Learning to fit a minibinder to a PqqD family protein

The surface this binder covers on its target, a PqqD family protein from Bacteroidia, is a small sheet with an exposed edge, flanked by loops and the greasy side of a helix. The binder is a 64-residue minibinder. Every structure and binding change described here is computed, and none is measured.

Target sequence: MDIETLYKLKSRFATLSIGSELILVPITANVAKMNELFTLNETGKFIWENIKENTTVLDLENSMIETFSVDNITAKRDIDLFLNKLATIFGQ

Starting binder: MSEEEARKKVENMSEEELKEEIEKLLKELRKRDKFAIIGKKVPPNGSIIEILKNLAVTLYLELQ

Co-folded model of the target and the binder:
């Protein structure tokens, strides 16, 4: 899933913060997802909250490196895993 | 823990108590499941308190 697609996806969910995690509650009539909530861990919450209309993957990588004090390999891996998981769950 | 026991445990919790309990349950879940996003079969319909109760019950059952 690319960043622009994720940005547009955000409007399909209400959010609820619980500690360092975020709960995604579907607000659209997507029948395939009507019986599920989604939990985002601290990393997923950060990515979800830091994507804006013009955010690039490099912007996210740099933000993650600064915020979590991780190297660029870890930041790239975590972003790729998150975007790939979203594609599996929501992309067809 | 049975689903009936889990329901009884959360039955009288406030919204804030539910959020605190769910936070604890999520910390336990993350010891074995580190994916950034995990789906849970919890109906998203109803009040915020009903959603939180159903989520807490689901997490109790998964962590036993």
């Amino acid at each position: 899933m690319d960043i622009e697609t994720l940005y547009k996806l955000k409007s399909r969910f209400a959010t609820l913060s619980i500690g360092s995690e975020l709960i995604l509650v579907p607000i659209t009539a997507n029948v395939a997802k009507m019986n599920e909530l989604f939990t985002l861990n601290e990393t997923g919450k950060f990515i979800w909250e830091n994507i804006k209309e013009n955010t690039t993957v490099l912007d996210l990588e740099n933000s993650m490196i600064e915020t979590f004090s991780v190297d660029n390999i870890t930041a790239k891996r975590d972003i790729d895993l998150f975007l790939n998981k979203l594609a599996t769950i929501f992309g067809q | 823990m049975s689903e009936e026991e889990a329901r009884k445990k959360v039955e009288n919790m406030s919204e804030e108590e539910l959020k605190e309990e769910i936070e604890k349950l999520l910390k336990e879940l993350r010891k074995r499941d580190k994916f950034a996003i995990i789906g849970k079969k919890v109906p998203p319909n109803g009040s915020i308190i009903e959603i939180l109760k159903n989520l807490a019950v689901t997490l109790y059952l998964e962590l036993q």

In the starting model, the binder's strand, around Ile37 to Lys40, pairs with the target's edge strand through backbone hydrogen bonds. The loops at either end extend the pairing, while the binder's second and third helices cover the sheet. Each variant is made from the best design so far, the incumbent, and compared with it. Target residues are called so, and all others are the binder's.

If the variant with p.Lys40Ala and p.Pro43Ala were made, would it lose grip on the target?

Result: Yes, its predicted grip would loosen. On the strand, Ala40 keeps the backbone bond to target Leu37 and now rests against it, while loop position 43 gives up a faint touch on target Asn35. Further off, Ala36 loses target Asn41 and Phe82, and Arg30 loses its hydrogen bond to target Thr39. Either swap could be responsible, and neither is kept.

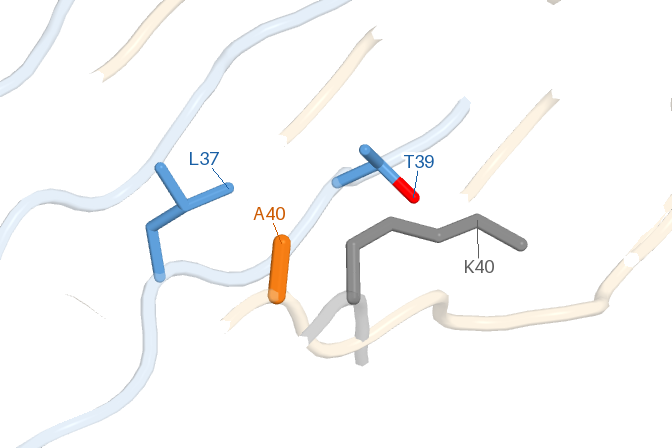
The p.Lys40Ala swap beside target Leu37 and Thr39, with the old side chain gray, the new one orange and target residues blue. Dashes in these pictures mark polar contacts in a single prediction; the text counts only contacts that most of the models share.

Does p.Val42Leu reduce binding to the target?

Result: Yes, it reduces predicted binding. In the loop after the strand, leucine keeps valine's backbone bond to target Asn35 and its contact with target Leu37. However, Ala36 parts from target Asn41 and Phe82, and Pro44 from target Met34, so the longer side chain may nudge the whole segment. Valine stays.

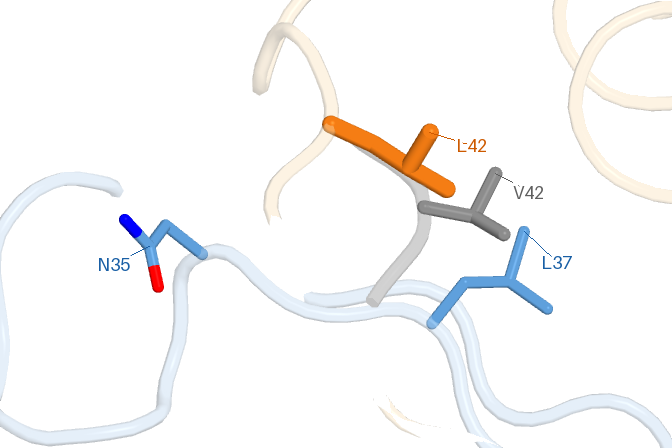
The p.Val42Leu swap near target Asn35 and Leu37, with the old binder laid onto the new pose.

Can you say whether p.Lys40Tyr raises binding?

Result: It does, in the model. The backbone bond to target Leu37 remains, and tyrosine adds packing against target Thr39, while Lys19 reaches target Leu16. A broad, uncharged ring probably covers this part of the sheet better than lysine does. This variant becomes the incumbent.

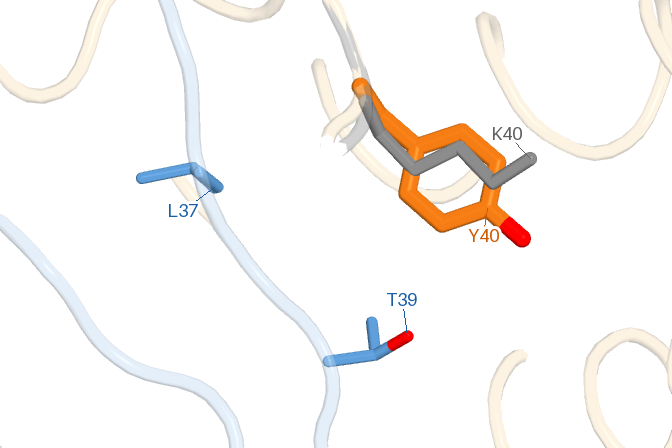
The p.Lys40Tyr swap beside target Leu37 and Thr39.

Is the p.Ala36Tyr variant going to bind the target worse?

Result: Yes, far worse by prediction. Ala36, in the loop before the strand, bonds to the backbone of target Asn41 and nestles against target Phe82. With tyrosine, the binder cannot be placed reliably. Crowding is a plausible cause, though there are no dependable contacts to confirm it. Alanine stays.

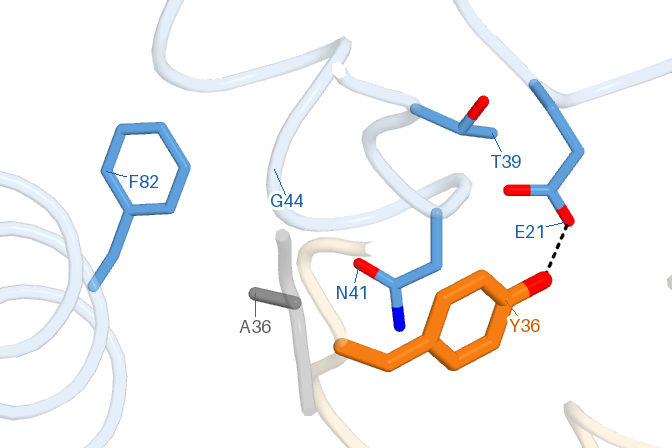
The p.Ala36Tyr swap among target Glu21, Thr39, Asn41, Gly44 and Phe82.

Does p.Val42Pro cost us anything in binding to the target?

Result: Yes, much of the predicted binding is lost. Proline has no backbone amide hydrogen to donate and restricts the loop's shape, which may explain why the bond to target Asn35 and this position's packing against target Leu37 disappear. Ala36 also loses its partners, and the swap is dropped.

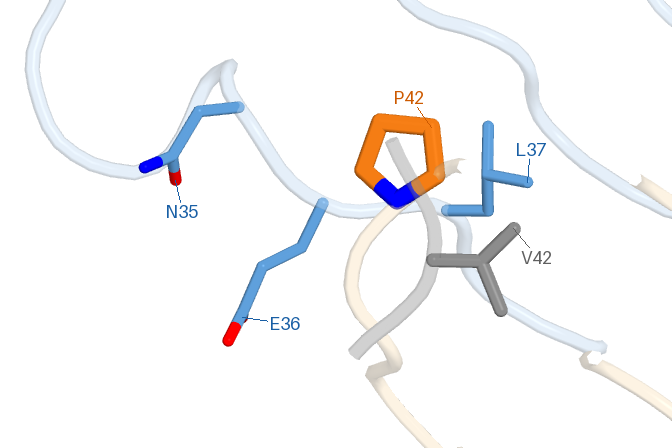
The p.Val42Pro swap beside target Asn35, Glu36 and Leu37.

How would you classify the effect of p.Ile22Thr with p.Glu23Asn on binding: increased, decreased or unchanged?

Result: About unchanged, as computed. In the second helix, Thr22 meets target Ile18 as isoleucine does, and position 23 shifts from target Gly19 to target Ile18. This patch seems to tolerate smaller polar side chains, but the incumbent stands.

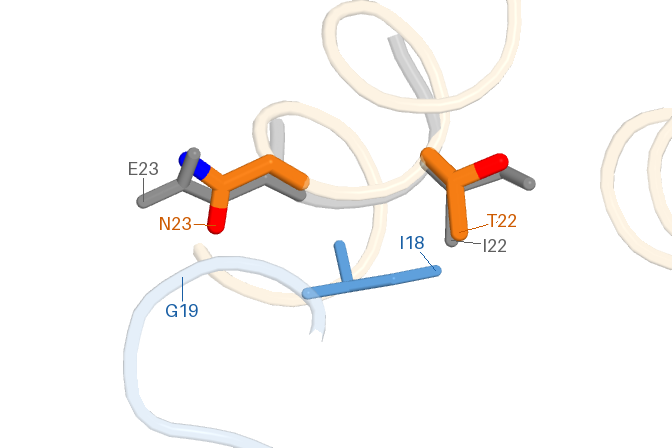
The p.Ile22Thr and p.Glu23Asn swaps near target Ile18 and Gly19.

If the p.Tyr40Thr variant were made, would it lose grip on the target?

Result: Yes, its modelled grip would loosen sharply. Threonine keeps the backbone bond but leans on target Leu37 in place of target Thr39. Ala36 again loses its partners, and Pro44 leaves target Pro26. Although threonine generally suits strands, it appears too short to replace the ring, so Tyr40 stays.

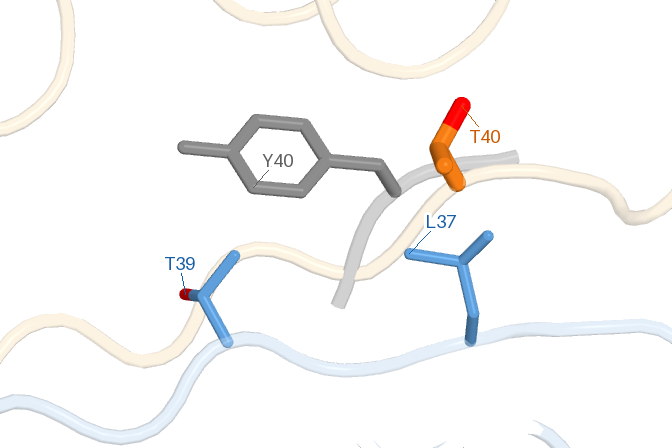
The p.Tyr40Thr swap beside target Leu37 and Thr39.

Does p.Ala36Tyr with p.Ile38Tyr reduce binding to the target?

Result: Yes, it reduces computed binding. Both positions keep their backbone bonds, to target Asn41 and Thr39 respectively. Tyr36 also lies against target Thr43, Leu81 and Phe82 and hydrogen bonds to target Asp78. The second tyrosine softens the loss seen with Tyr36 alone, but the added contacts do not explain why the pair still trails the incumbent. Neither is kept.

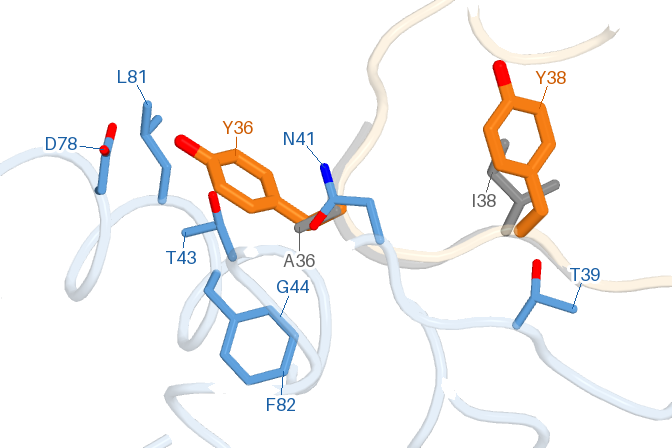
The p.Ala36Tyr and p.Ile38Tyr swaps with target residues including Thr39, Asn41, Asp78 and Phe82.

Can you say whether p.Gly39Val with p.Pro44Tyr raises binding?

Result: It doesn't; it lowers predicted binding. On the strand, Val39 presses against target Glu36, Phe38 and Ile89, where glycine makes little contact. In the loop, Tyr44 gains target Val25 and Leu37 and hydrogen bonds to the target backbone. Yet Lys41 now sits near the like charge of target Lys33, Leu26 leaves target Thr39, and Ala36 leaves target Phe82. These costs may outweigh the gains, and both swaps are dropped.

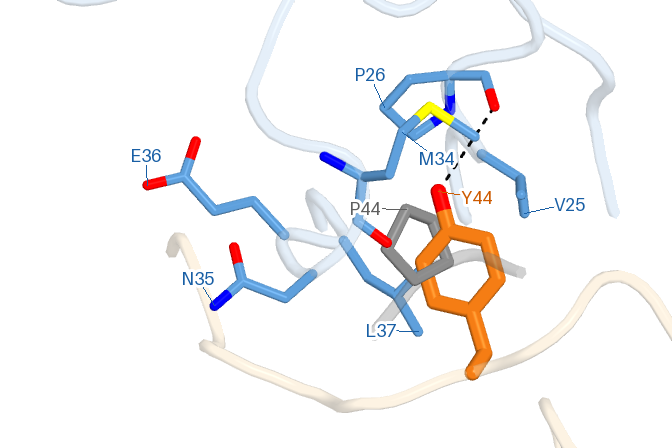
The p.Pro44Tyr swap near target Val25, Pro26 and Met34 to Leu37, with the old binder laid onto the new pose.

Is the variant with p.Ile38Gln and p.Leu52Phe going to bind the target worse?

Result: No, it is expected to bind about equally. Position 38 holds target Thr39 through its backbone, which glutamine can do too. In the third helix, Phe52 keeps leucine's contact with target Leu16 and adds target Ile18, while Lys19 loses target Leu16. The incumbent remains.

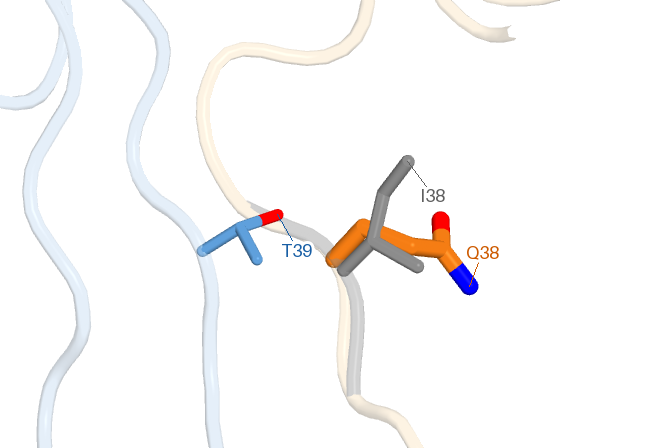
The p.Ile38Gln swap beside target Thr39.

Does p.Leu26Gln with p.Phe35Asp cost us anything in binding to the target?

Result: No, it gains predicted binding. In the second helix, Gln26 keeps target Glu21 but gives up target Thr39. In the loop, Asp35 only grazes target Asn41, as phenylalanine does, and now brushes target Lys85. Elsewhere, Lys41 meets target Glu36. Attraction between the aspartate and the target's lysine may help, but neither swap is tested alone. Both enter the incumbent.

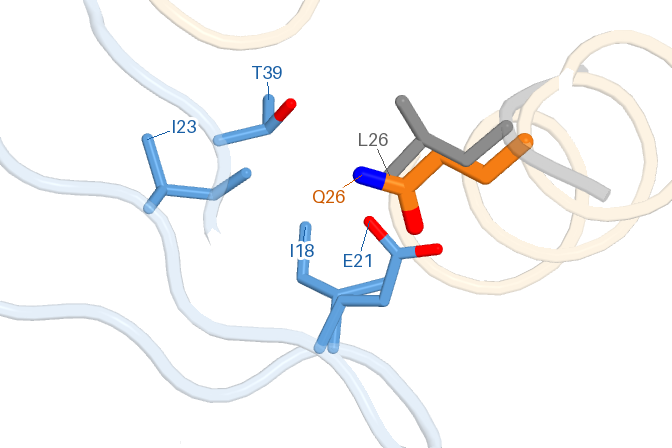
The p.Leu26Gln swap among target Ile18, Glu21, Ile23 and Thr39.

How would you classify the effect of p.Arg30Gln with p.Ile38Ser: is binding increased, decreased or unchanged?

Result: Greatly decreased, in the prediction, with no trustworthy bound arrangement. Neutral glutamine cannot reproduce the salt bridge from Arg30, in the second helix, to target Glu21, and serine may support the strand less well than isoleucine. The causes cannot be separated, and both swaps are discarded.

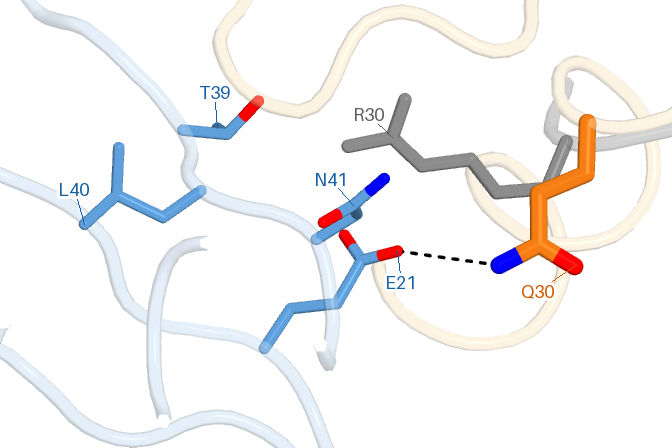
The p.Arg30Gln swap near target Glu21, Thr39, Leu40 and Asn41.

If the variant with p.Gln26Ala and p.Ile37Asp were made, would it lose grip on the target?

Result: Yes, its predicted grip would loosen severely, and its placement becomes uncertain. Ile37 sits in a largely nonpolar pocket formed by target Phe38, Leu40, Lys85 and Ile89, where burying a charge is probably costly. Shortening Gln26, which touches target Glu21, may also contribute. The incumbent stands.

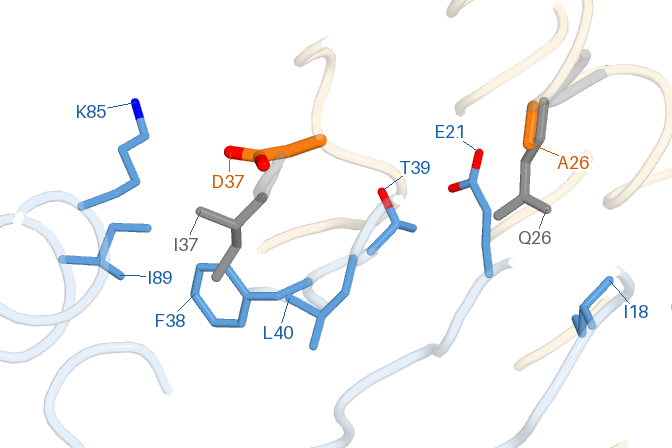
The p.Ile37Asp and p.Gln26Ala swaps laid onto the earlier design's pose, near target Glu21, Phe38, Leu40, Lys85 and Ile89.

Does p.Glu23Gln with p.Leu52Tyr reduce binding to the target?

Result: Yes, it greatly reduces modelled binding, and no convincing complex emerges. In the incumbent, Glu23 touches target Gly19 and Leu52 touches target Leu16. Asparagine and phenylalanine are tolerated at these positions in earlier pairs, so perhaps tyrosine's hydroxyl suits the greasy patch poorly, but the contacts cannot settle it. Neither swap is kept.

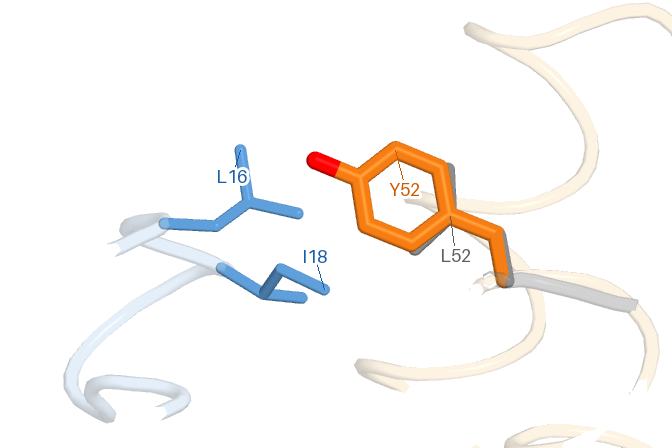
The p.Leu52Tyr swap laid onto the earlier design's pose, beside target Leu16 and Ile18.

Can you say whether p.Gln26Leu with p.Tyr40Met raises binding?

Result: It does, by prediction. Restored Leu26 regains target Thr39. Met40 keeps the backbone bond and spreads over target Leu37, Phe38 and Thr39, whereas tyrosine covers only the last. Leu55 also reaches target Leu37, though Lys19 and Leu52 leave target Leu16. Flexible, nonpolar side chains seem to fit this sheet well. The swaps share the credit and join the incumbent.

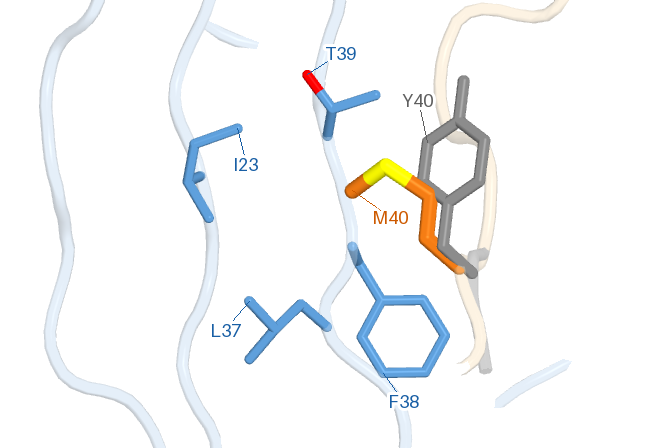
The p.Tyr40Met swap among target Ile23, Leu37, Phe38 and Thr39.

Is the variant with p.Met40Tyr and p.Leu55Phe going to bind the target worse?

Result: Yes, worse, as modelled. Packing at position 40 shrinks back to target Thr39. In the third helix, Phe55 keeps target Ile23 and Leu37 and also reaches that threonine, so the rings may compete for room. Pro43, Pro44 and Ile48 each lose contact with part of the target, and the pair is dropped.

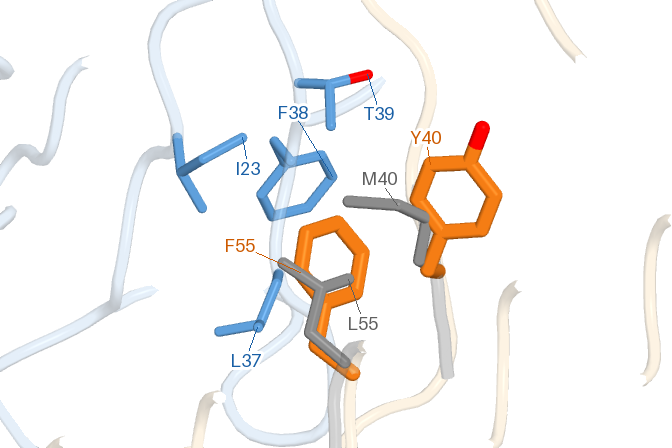
The p.Met40Tyr and p.Leu55Phe swaps among target Ile23, Leu37, Phe38 and Thr39.

Does p.Pro44Tyr on its own cost us anything in binding to the target?

Result: Yes, predicted binding falls. Proline fits against target Pro26, Ala32 and Asn35, and tyrosine retains only the last. Pro43 also leaves target Asn35, Met40 leaves target Phe38, and Ile48 leaves target Leu16. Proline's compact, rigid ring probably helps position the loop, and it stays.

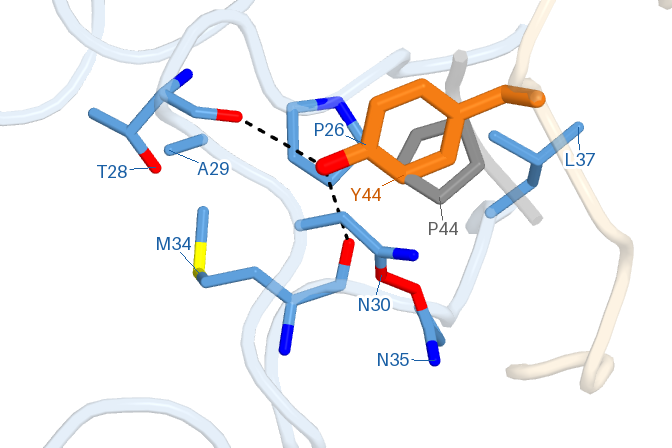
The p.Pro44Tyr swap with target residues including Pro26, Met34, Asn35 and Leu37.

Would you classify binding after p.Pro44Val with p.Ile51Trp as increased, decreased or unchanged?

Result: Decreased, as computed. Val44 trades proline's partners for target Val25, Met34 and Leu37, with a backbone bond to the methionine. In the third helix, Trp51 covers target Leu16, Ile23, Val25 and Leu37, where isoleucine hardly reaches the surface. Meanwhile Met40, Lys41 and Pro43 lose target Phe38, Glu36 and Asn35 respectively, suggesting that the new packing disturbs the old. The incumbent holds.

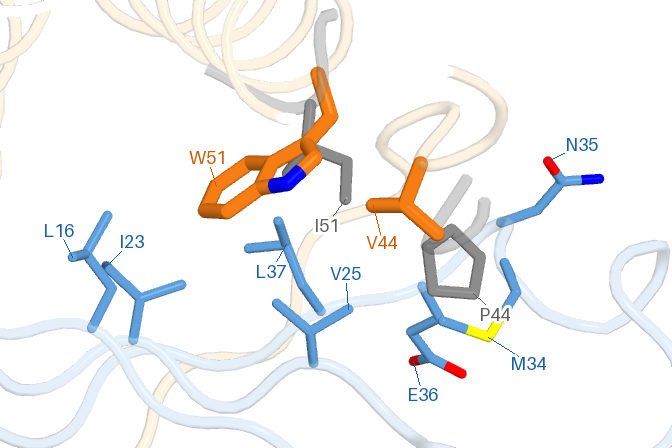
The p.Pro44Val and p.Ile51Trp swaps with target residues including Leu16, Ile23, Val25, Met34 and Leu37.

If the variant with p.Ala36Tyr and p.Met40Ser were made, would it lose grip on the target?

Result: Yes, its expected grip would loosen greatly. Tyr36 loses target Asn41 and Phe82 and merely skims target Thr39. Ser40 retains the backbone bond to target Leu37 but none of methionine's packing. Both ends of the strand seem to suffer, and neither swap is kept.

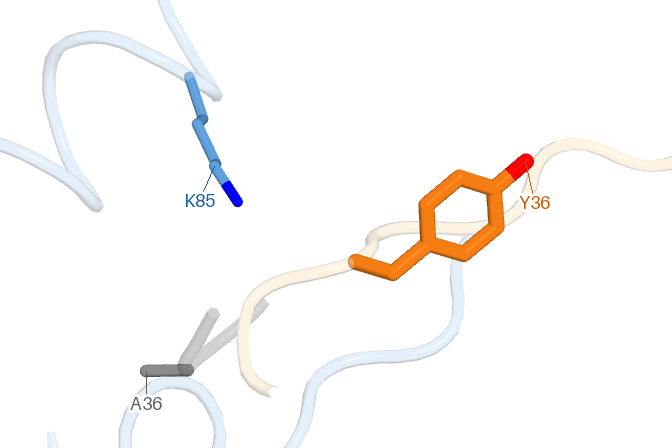
The p.Ala36Tyr swap with target Lys85, the old binder laid onto the new pose.

The best design overall is the incumbent produced by p.Gln26Leu with p.Tyr40Met. Because position 26 is back to leucine, it differs from the start only by p.Phe35Asp and p.Lys40Met. It is predicted to bind far better than the start, and its confidently modelled interface includes a salt bridge from Asp35 to target Lys85.

Final binder: MSEEEARKKVENMSEEELKEEIEKLLKELRKRDKDAIIGMKVPPNGSIIEILKNLAVTLYLELQ

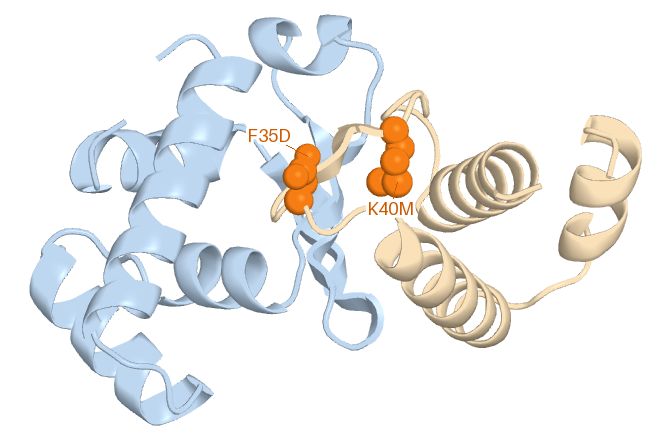
The whole final complex, with the target pale blue, the binder pale orange and side chains that differ from the start as orange spheres.

For this target, the predictions favor a binder that pairs with the exposed strand edge, using the backbones of positions 36, 38, 40 and 42 to hold target Asn41, Thr39 and Leu37. They favor a long, uncharged side chain at 40 that reaches target Thr39, as methionine and tyrosine do, along with small alanine at 36, valine at 42 and rigid proline at 44. On the less direct evidence of paired swaps, they also favor nonpolar Ile37 in its pocket, Leu26 over the sheet, and the opposite charges of Arg30 and Asp35 facing target Glu21 and Lys85 respectively. Positions 22, 23, 38 and 52 accept some substitutions, though not every pairing.

The predictions disfavor short side chains at 40, tyrosine at 36 or 44, and leucine or proline at 42, and they caution against a charge at 37 or losing the charge at 30. Above all, they favor keeping the strand and its loops seated over adding bulk for the sake of more contact.